Biochemist: The target is an Actinomycetota protein containing a pyridoxamine 5'-phosphate oxidase N-terminal domain, and the binder is a nanobody, with both chains numbered sequentially.

Target: MTSTDHPTIPIPTDIRALLDAPNYVHLSTLRADGSPRNQVVWVGLEGDHVLVCTADWSWKAKDMRRDPRVGLSVVDMADPYRMATLKGRVVEKRRDKDCRYMDPISVKYTNLSFPSRGPDRICFVIAIERAVQHTLGFVHNPS

Starting nanobody: DVQLVESGGGLVQPGGSLRLSCAASESLLDIIVMAWYRQGPGEQRELVAVIELSGTTTYADSVKGRFTISRDNAKNMVYLLMSNLRPEDTAVYYCNRYGLEPWGQGTQVTVSS

Modelled complex:
Amino acid sequence: MTSTDHPTIPIPTDIRALLDAPNYVHLSTLRADGSPRNQVVWVGLEGDHVLVCTADWSWKAKDMRRDPRVGLSVVDMADPYRMATLKGRVVEKRRDKDCRYMDPISVKYTNLSFPSRGPDRICFVIAIERAVQHTLGFVHNPS
Amino acid sequence: DVQLVESGGGLVQPGGSLRLSCAASESLLDIIVMAWYRQGPGEQRELVAVIELSGTTTYADSVKGRFTISRDNAKNMVYLLMSNLRPEDTAVYYCNRYGLEPWGQGTQVTVSS
């Protein structure tokens, strides 16, 4: 029998700033065989929880319903050497047919409400168990 | 919002048993992680037991082997069976969606000779 203690944490201030800004987030979920799946997503915040809203039939939704363990990484689009990694656990799936949760997220990234609605729209609520921020001393100047 | 109502607490002698119940106002099929927490006098709320929708459970070391968490998704109930109770188990017990607001009122468990 495996015993695991994964207390949730408040999101640290600097990492909250990365997630509040319209940076793309890399979400890692687990397939049925335990292998990783990675997808780029939009995120929102609700208190100290991360929201990922998606279609219920998507691969990431299937993974998260089966196994709540997830990873997140984020890079600042303005300074790509400013980054964070997070360990999370999906707590809840919410219905979002009217995009109550997705519309604020869509506005954050595009300044437009989300164009797709209906009963397939859902949102996952993710509690954060660990978060680490990294800032590297490089200057991003590709030619 | 999901409302959670704890019950089943009471006064019990050391070595005794209690079963706590948690009734959810909506389907547990959407609640992927449920947990029991406890808060003793002057203490922070601490995680006691966790149960995932899949049935996977985990326990704090202090209660492992004595407490059993279970969920009945059809009845929207989560349970905590507490055995071999000790005075240090005295606390208000809360069921919760792994830290999400809101919290219920909790149910008091007092272990005293």
């Amino acid at each position: 029998m495996t015993s695991t203690d994964h207390p949730t944490i408040p999101i640290p201030t600097d990492i909250r700033a990365l997630l509040d800004a319209p940076n793309y987030v890399h979400l890692s979920t687990l397939r049925a065989d335990g292998s990783p799946r990675n997808q780029v997503v939009w995120v929102g915040l609700e208190g100290d929880h991360v929201l990922v809203c998606t279609a219920d039939w998507s691969w990431k939704a299937k993974d998260m319903r089966r196994d709540p363990r997830v990873g997140l990484s984020v890079v600042d689009m303005a300074d790509p050497y400013r980054m964070a990694t997070l360990k999370g656990r999906v707590v809840e799936k919410r219905r979002d047919k009217d995009c109550r949760y997705m519309d604020p997220i869509s506005v954050k990234y595009t300044n437009l409400s989300f164009p797709s609605r209906g009963p397939d729209r859902i949102c996952f609520v993710i509690a954060i168990e660990r978060a680490v921020q990294h800032t590297l001393g490089f200057v991003h100047n590709p030619s | 919002d999901v409302q959670l109502v704890e019950s089943g607490g009471g006064l019990v002698q050391p070595g005794g048993s209690l079963r706590l119940s948690c009734a959810a106002s909506e389907s547990l099929l959407d609640i992927i992680v449920m947990a029991w927490y406890r808060q003793g006098p002057g203490e922070q709320r601490e995680l006691v037991a966790v149960i995932e929708l899949s049935g996977t459970t985990t326990y704090a070391d202090s209660v492992k082997g004595r407490f059993t968490i279970s969920r009945d998704n059809a009845k929207n109930m989560v349970y905590l069976l507490m055995s071999n109770l000790r005075p240090e188990d005295t606390a208000v017990y809360y069921c919760n969606r792994y830290g999400l607001e809101p919290w219920g009122q909790g149910t008091q468990v007092t272990v005293s000779s």

Where does it sit?

Structural biologist: Along the target's R89–R95 strand, near H49, R65–P68, E129 and the N-terminal segment. All structures and binding outcomes here are computed predictions, not measurements. Each variant is compared with the template, the best design so far.

Biochemist: In the binder's CDR1, D30 salt-bridges to target K93, and V33 packs against target P68, R89 and V91. Does D30→N/V33→T gain or lose affinity?

Structural biologist: It gains predicted affinity and becomes the template. N30 gives up the salt bridge, but both positions keep their backbone hydrogen bonds. T33 adds a hydrogen bond to target V90's backbone, which may help, though neither change is tested alone.

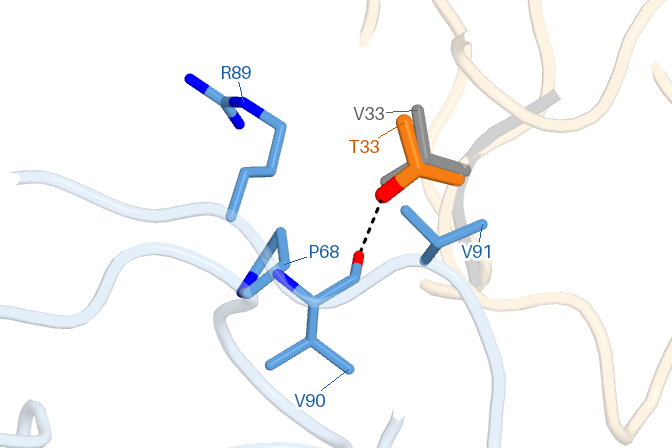
V33→T beside target P68, R89, V90 and V91, with the old side chain gray, the new orange and target residues blue. Here and below, any dashes link polar atoms that lie close in one sampled model; some don't hold up in repeat predictions, and the text doesn't count them.

Biochemist: CDR2's E52 touches target P68 and pairs with R89, but lies near D67. How does E52→D affect the bound state?

Structural biologist: The modelled complex is stabilised, so this is the new template. The shorter D52 still touches P68, and escaping D67's like charge apparently outweighs losing the salt bridge.

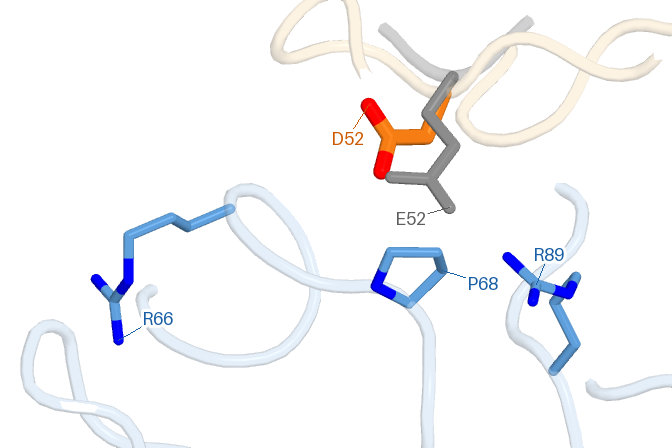
E52→D with target R66, P68 and R89.

Biochemist: Binder L29 makes no lasting contact, while S54 hydrogen-bonds to target R66's backbone. Would L29→E/S54→G give me a better binder?

Structural biologist: No, an equivalent one by prediction, so the template stays. Neither new residue holds a contact, though binder I32, L47 and Y98 gain packing. The serine's bond looks dispensable.

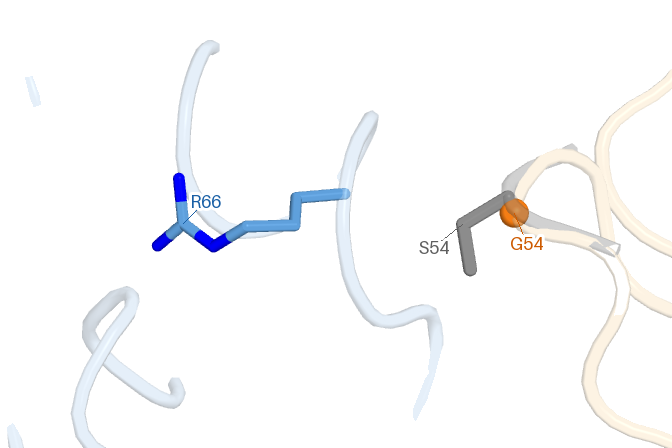
S54→G with target R66.

Biochemist: CDR2's L53 only grazes target R65. Would I regret ordering L53→S?

Structural biologist: Probably; predicted binding gets much worse, although serine hydrogen-bonds to R65's backbone. Leucine's bulk may support the loop, but the contacts don't explain so large a drop.

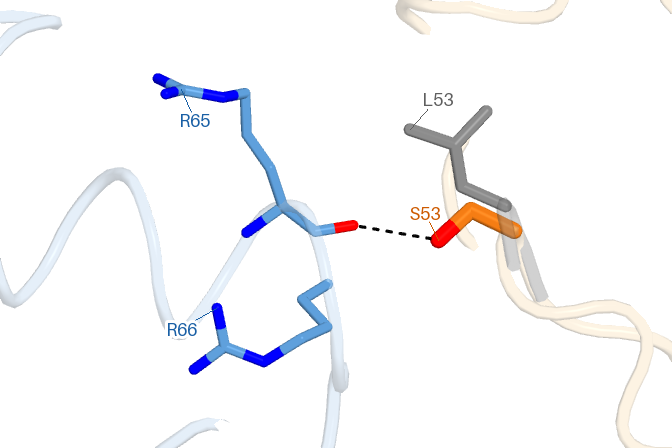
L53→S with target R65 and R66.

Biochemist: Binder I31 brushes target V91 and E92. CDR3's Y98 packs against target T8, R89 and V91 and hydrogen-bonds to E129. Does I31→V/Y98→F raise or lower affinity?

Structural biologist: Predicted affinity falls sharply, and no reliable pose emerges. Phenylalanine lacks the hydroxyl that bonds to E129, a plausible cause, but the change at 31 could contribute.

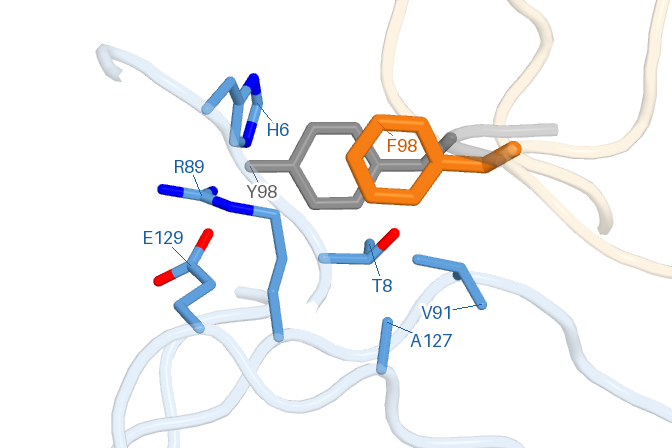
Y98→F with target T8, R89, V91 and E129.

Biochemist: Binder I32 lies against target V90, V91 and E92, pairing backbones with V91. What does I32→V/Y98→S do to the bound state?

Structural biologist: It is strongly destabilised in the model, with no dependable placement. Both side chains shrink, presumably removing packing around target V91.

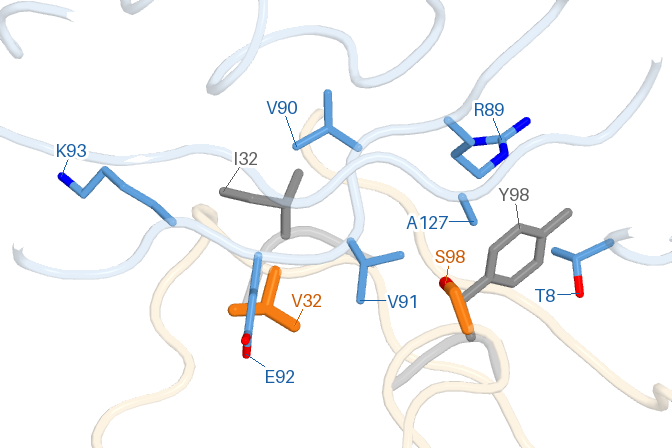
I32→V/Y98→S laid onto the template's pose, with target T8, R89 and V90–E92.

Biochemist: Would Y98→T alone, replacing that ring against target T8, R89 and V91, make a better binder?

Structural biologist: No, a far worse one is predicted. Threonine touches V91 and finds hydrogen bonds to target T8 and H49, but loses E129, while binder I32 and T33 lose their contacts with V90. New polar bonds seem a poor substitute for tyrosine's reach and broad face.

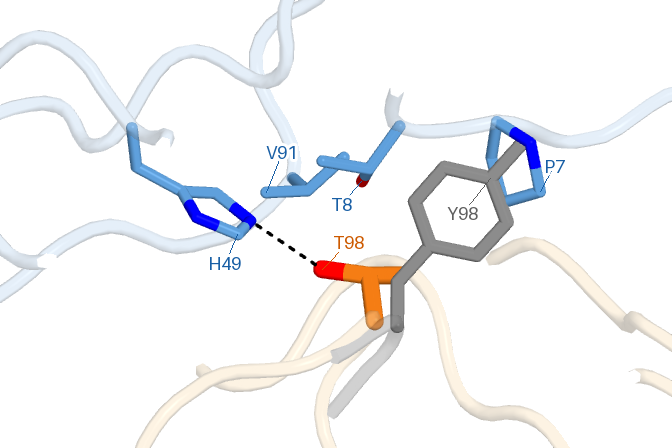
Y98→T with target P7, T8, H49 and V91, the old binder laid onto the new pose.

Biochemist: CDR3's R97 salt-bridges to target E92, and binder L53 still grazes target R65. Is L53→I/R97→T an order I'd regret?

Structural biologist: Probably; computed binding is far poorer, and the pose becomes uncertain. Threonine cannot supply the charge pair, though branching at 53 might also hurt.

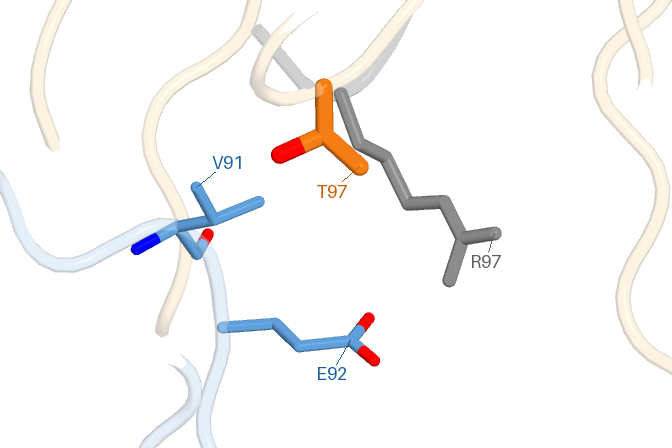
R97→T laid onto the template's pose, with target V91 and E92.

Biochemist: Does R97→L by itself, at that same bridge to target E92, gain or lose affinity?

Structural biologist: It loses a great deal of predicted affinity, with no convincing pose. This isolates position 97 and suggests that a greasy side chain cannot replace a positive charge facing E92.

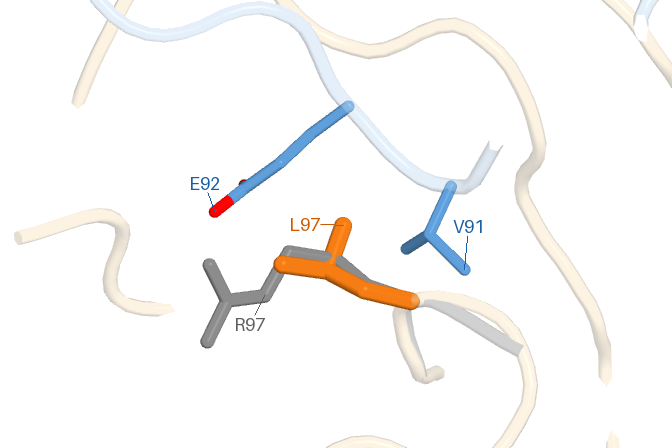
R97→L laid onto the template's pose, with target V91 and E92.

Biochemist: How would you characterise the effect of I32→A, where the binder covers target V90–E92?

Structural biologist: The bound state is predicted to be greatly destabilised, without a trustworthy pose. Alanine can still make backbone hydrogen bonds, so the missing hydrophobic bulk is the likely cause.

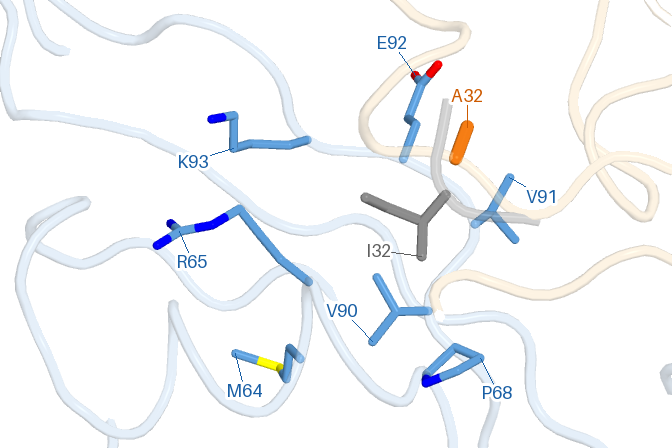
I32→A laid onto the template's pose, with target P68 and V90–K93.

Biochemist: Binder I31 skims target V91 and E92, and S54 bonds to target R66's backbone. Would I31→L/S54→G be a better binder?

Structural biologist: Yes, by prediction, and it becomes the template. L31 and G54 make only faint contact, but binder L53 now packs against target R65. The loops may settle better. S54→G also appeared in the neutral pair, which hints at L31 without isolating it.

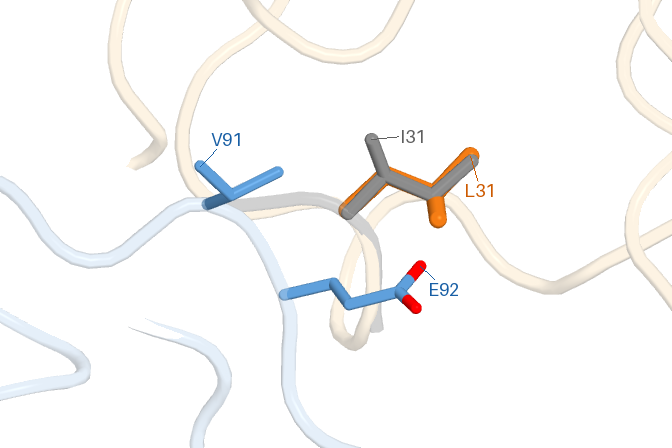
I31→L with target V91 and E92.

Biochemist: Binder N30 pairs backbones with target K93, and D52 rests on target P68. Would I regret N30→K/D52→F?

Structural biologist: Probably; modelled binding is much weaker. The pose shifts, K30 loses contact, F52 lies against target R89, and binder I32 loses its backbone bond to V91. Either a bulky ring or a lysine near K93 could upset the strand pairing.

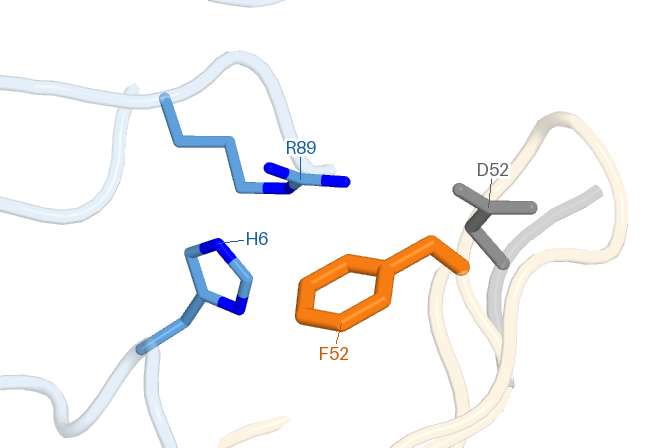
D52→F with target H6 and R89, the old binder laid onto the new pose.

Biochemist: Binder L31 lightly touches target V91 and E92, with D52 on P68. Which way does L31→K/D52→M move affinity?

Structural biologist: Steeply down in the prediction, leaving no credible pose. Lysine adds charge near a strand carrying target K93 and R95, and methionine is longer and uncharged. Either could be responsible.

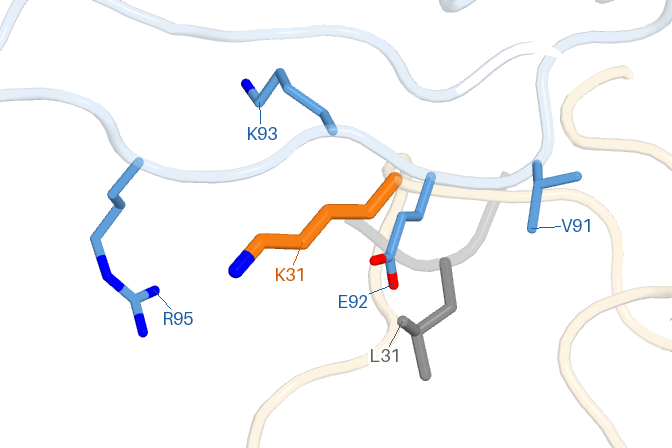
L31→K laid onto the template's pose, with target V91, E92, K93 and R95.

Biochemist: CDR3's L100 packs against target H49, V91 and E92. What happens to the bound state with D52→S/L100→N, which also replaces the residue on P68?

Structural biologist: The model has it heavily destabilised, with no settled pose. Polar asparagine probably suits the V91 patch poorly, but serine's share is unknown.

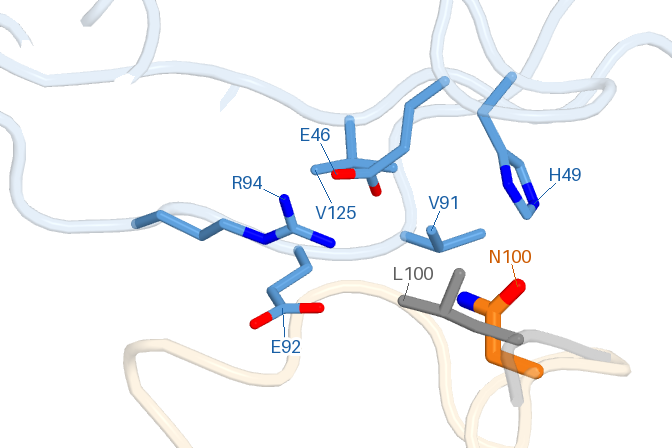
L100→N with target H49, V91, E92 and V125.

Biochemist: Binder T33 touches target R89 and bonds to the V90 and V91 backbone, while L53 leans on target R65. Would T33→Y/L53→E give me a better binder?

Structural biologist: No, the prediction is far worse, and the placement unreliable. Tyrosine may be too large so close to the strand, and glutamate gives up leucine's hydrophobic character.

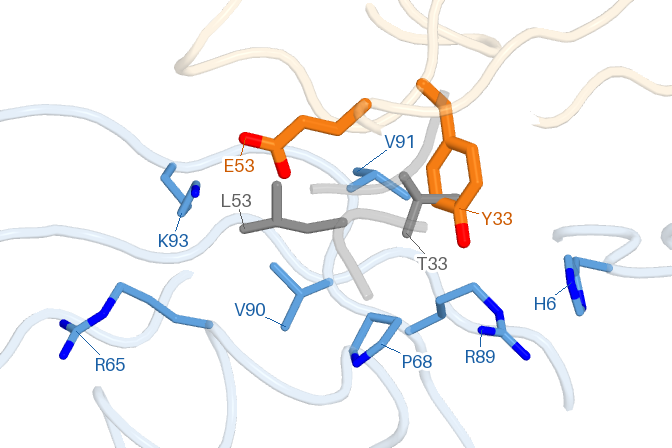
T33→Y/L53→E with target R65, P68 and R89–V91.

Biochemist: Binder D52 contacts target P68, and G54 just reaches target R66. Is D52→V/G54→D something I'd regret?

Structural biologist: Probably; binding is expected to worsen greatly. Both contacts persist, but binder L53 comes off target R65. CDR2 may be reshaped by branching at 52 or by losing glycine's flexibility.

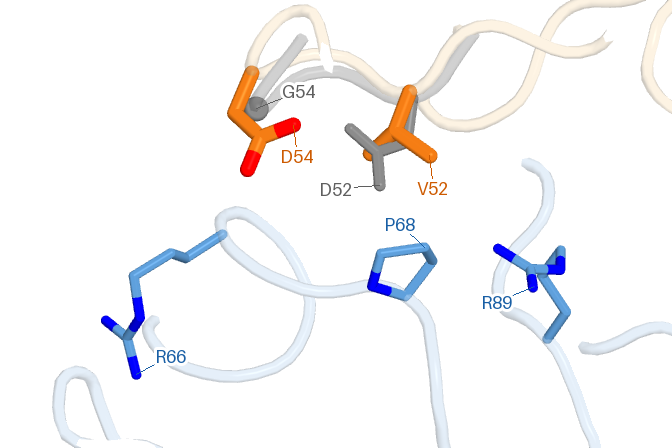
D52→V/G54→D with target R66, P68 and R89.

Biochemist: Which design comes out best overall?

Structural biologist: The one carrying D30→N/I31→L/V33→T/E52→D/S54→G, which has a confidently modelled interface and is predicted to bind far better than the start.

Final nanobody: DVQLVESGGGLVQPGGSLRLSCAASESLLNLITMAWYRQGPGEQRELVAVIDLGGTTTYADSVKGRFTISRDNAKNMVYLLMSNLRPEDTAVYYCNRYGLEPWGQGTQVTVSS

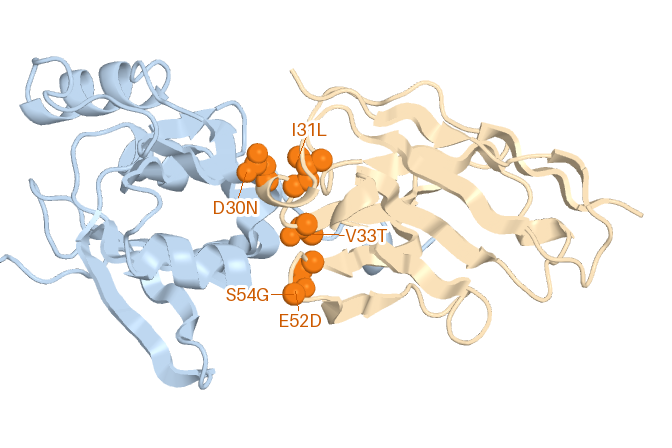
The final complex, target pale blue and binder pale orange, with side chains that differ from the start as orange spheres.

Biochemist: So what does this target want from a binder?

Structural biologist: The predictions favor CDR1 pairing backbones with target V91 and K93, with hydrophobic I32 against the strand and a small residue such as T33 bonding to V90. In CDR3, they favor positive R97 facing target E92 and tyrosine at 98, spanning T8, R89 and V91 to reach E129. In CDR2, they favor short D52 on target P68 and leucine at 53 against R65. Binder N30, L31, T33, G54 and L100 are worth keeping, though their evidence comes only from paired changes.

Avoid shrinking binder 32 or 98, removing the charge at 97, or lengthening the acid at 52 near target D67. Trading bulk for new hydrogen bonds, as at 53 and 98, is also disfavored.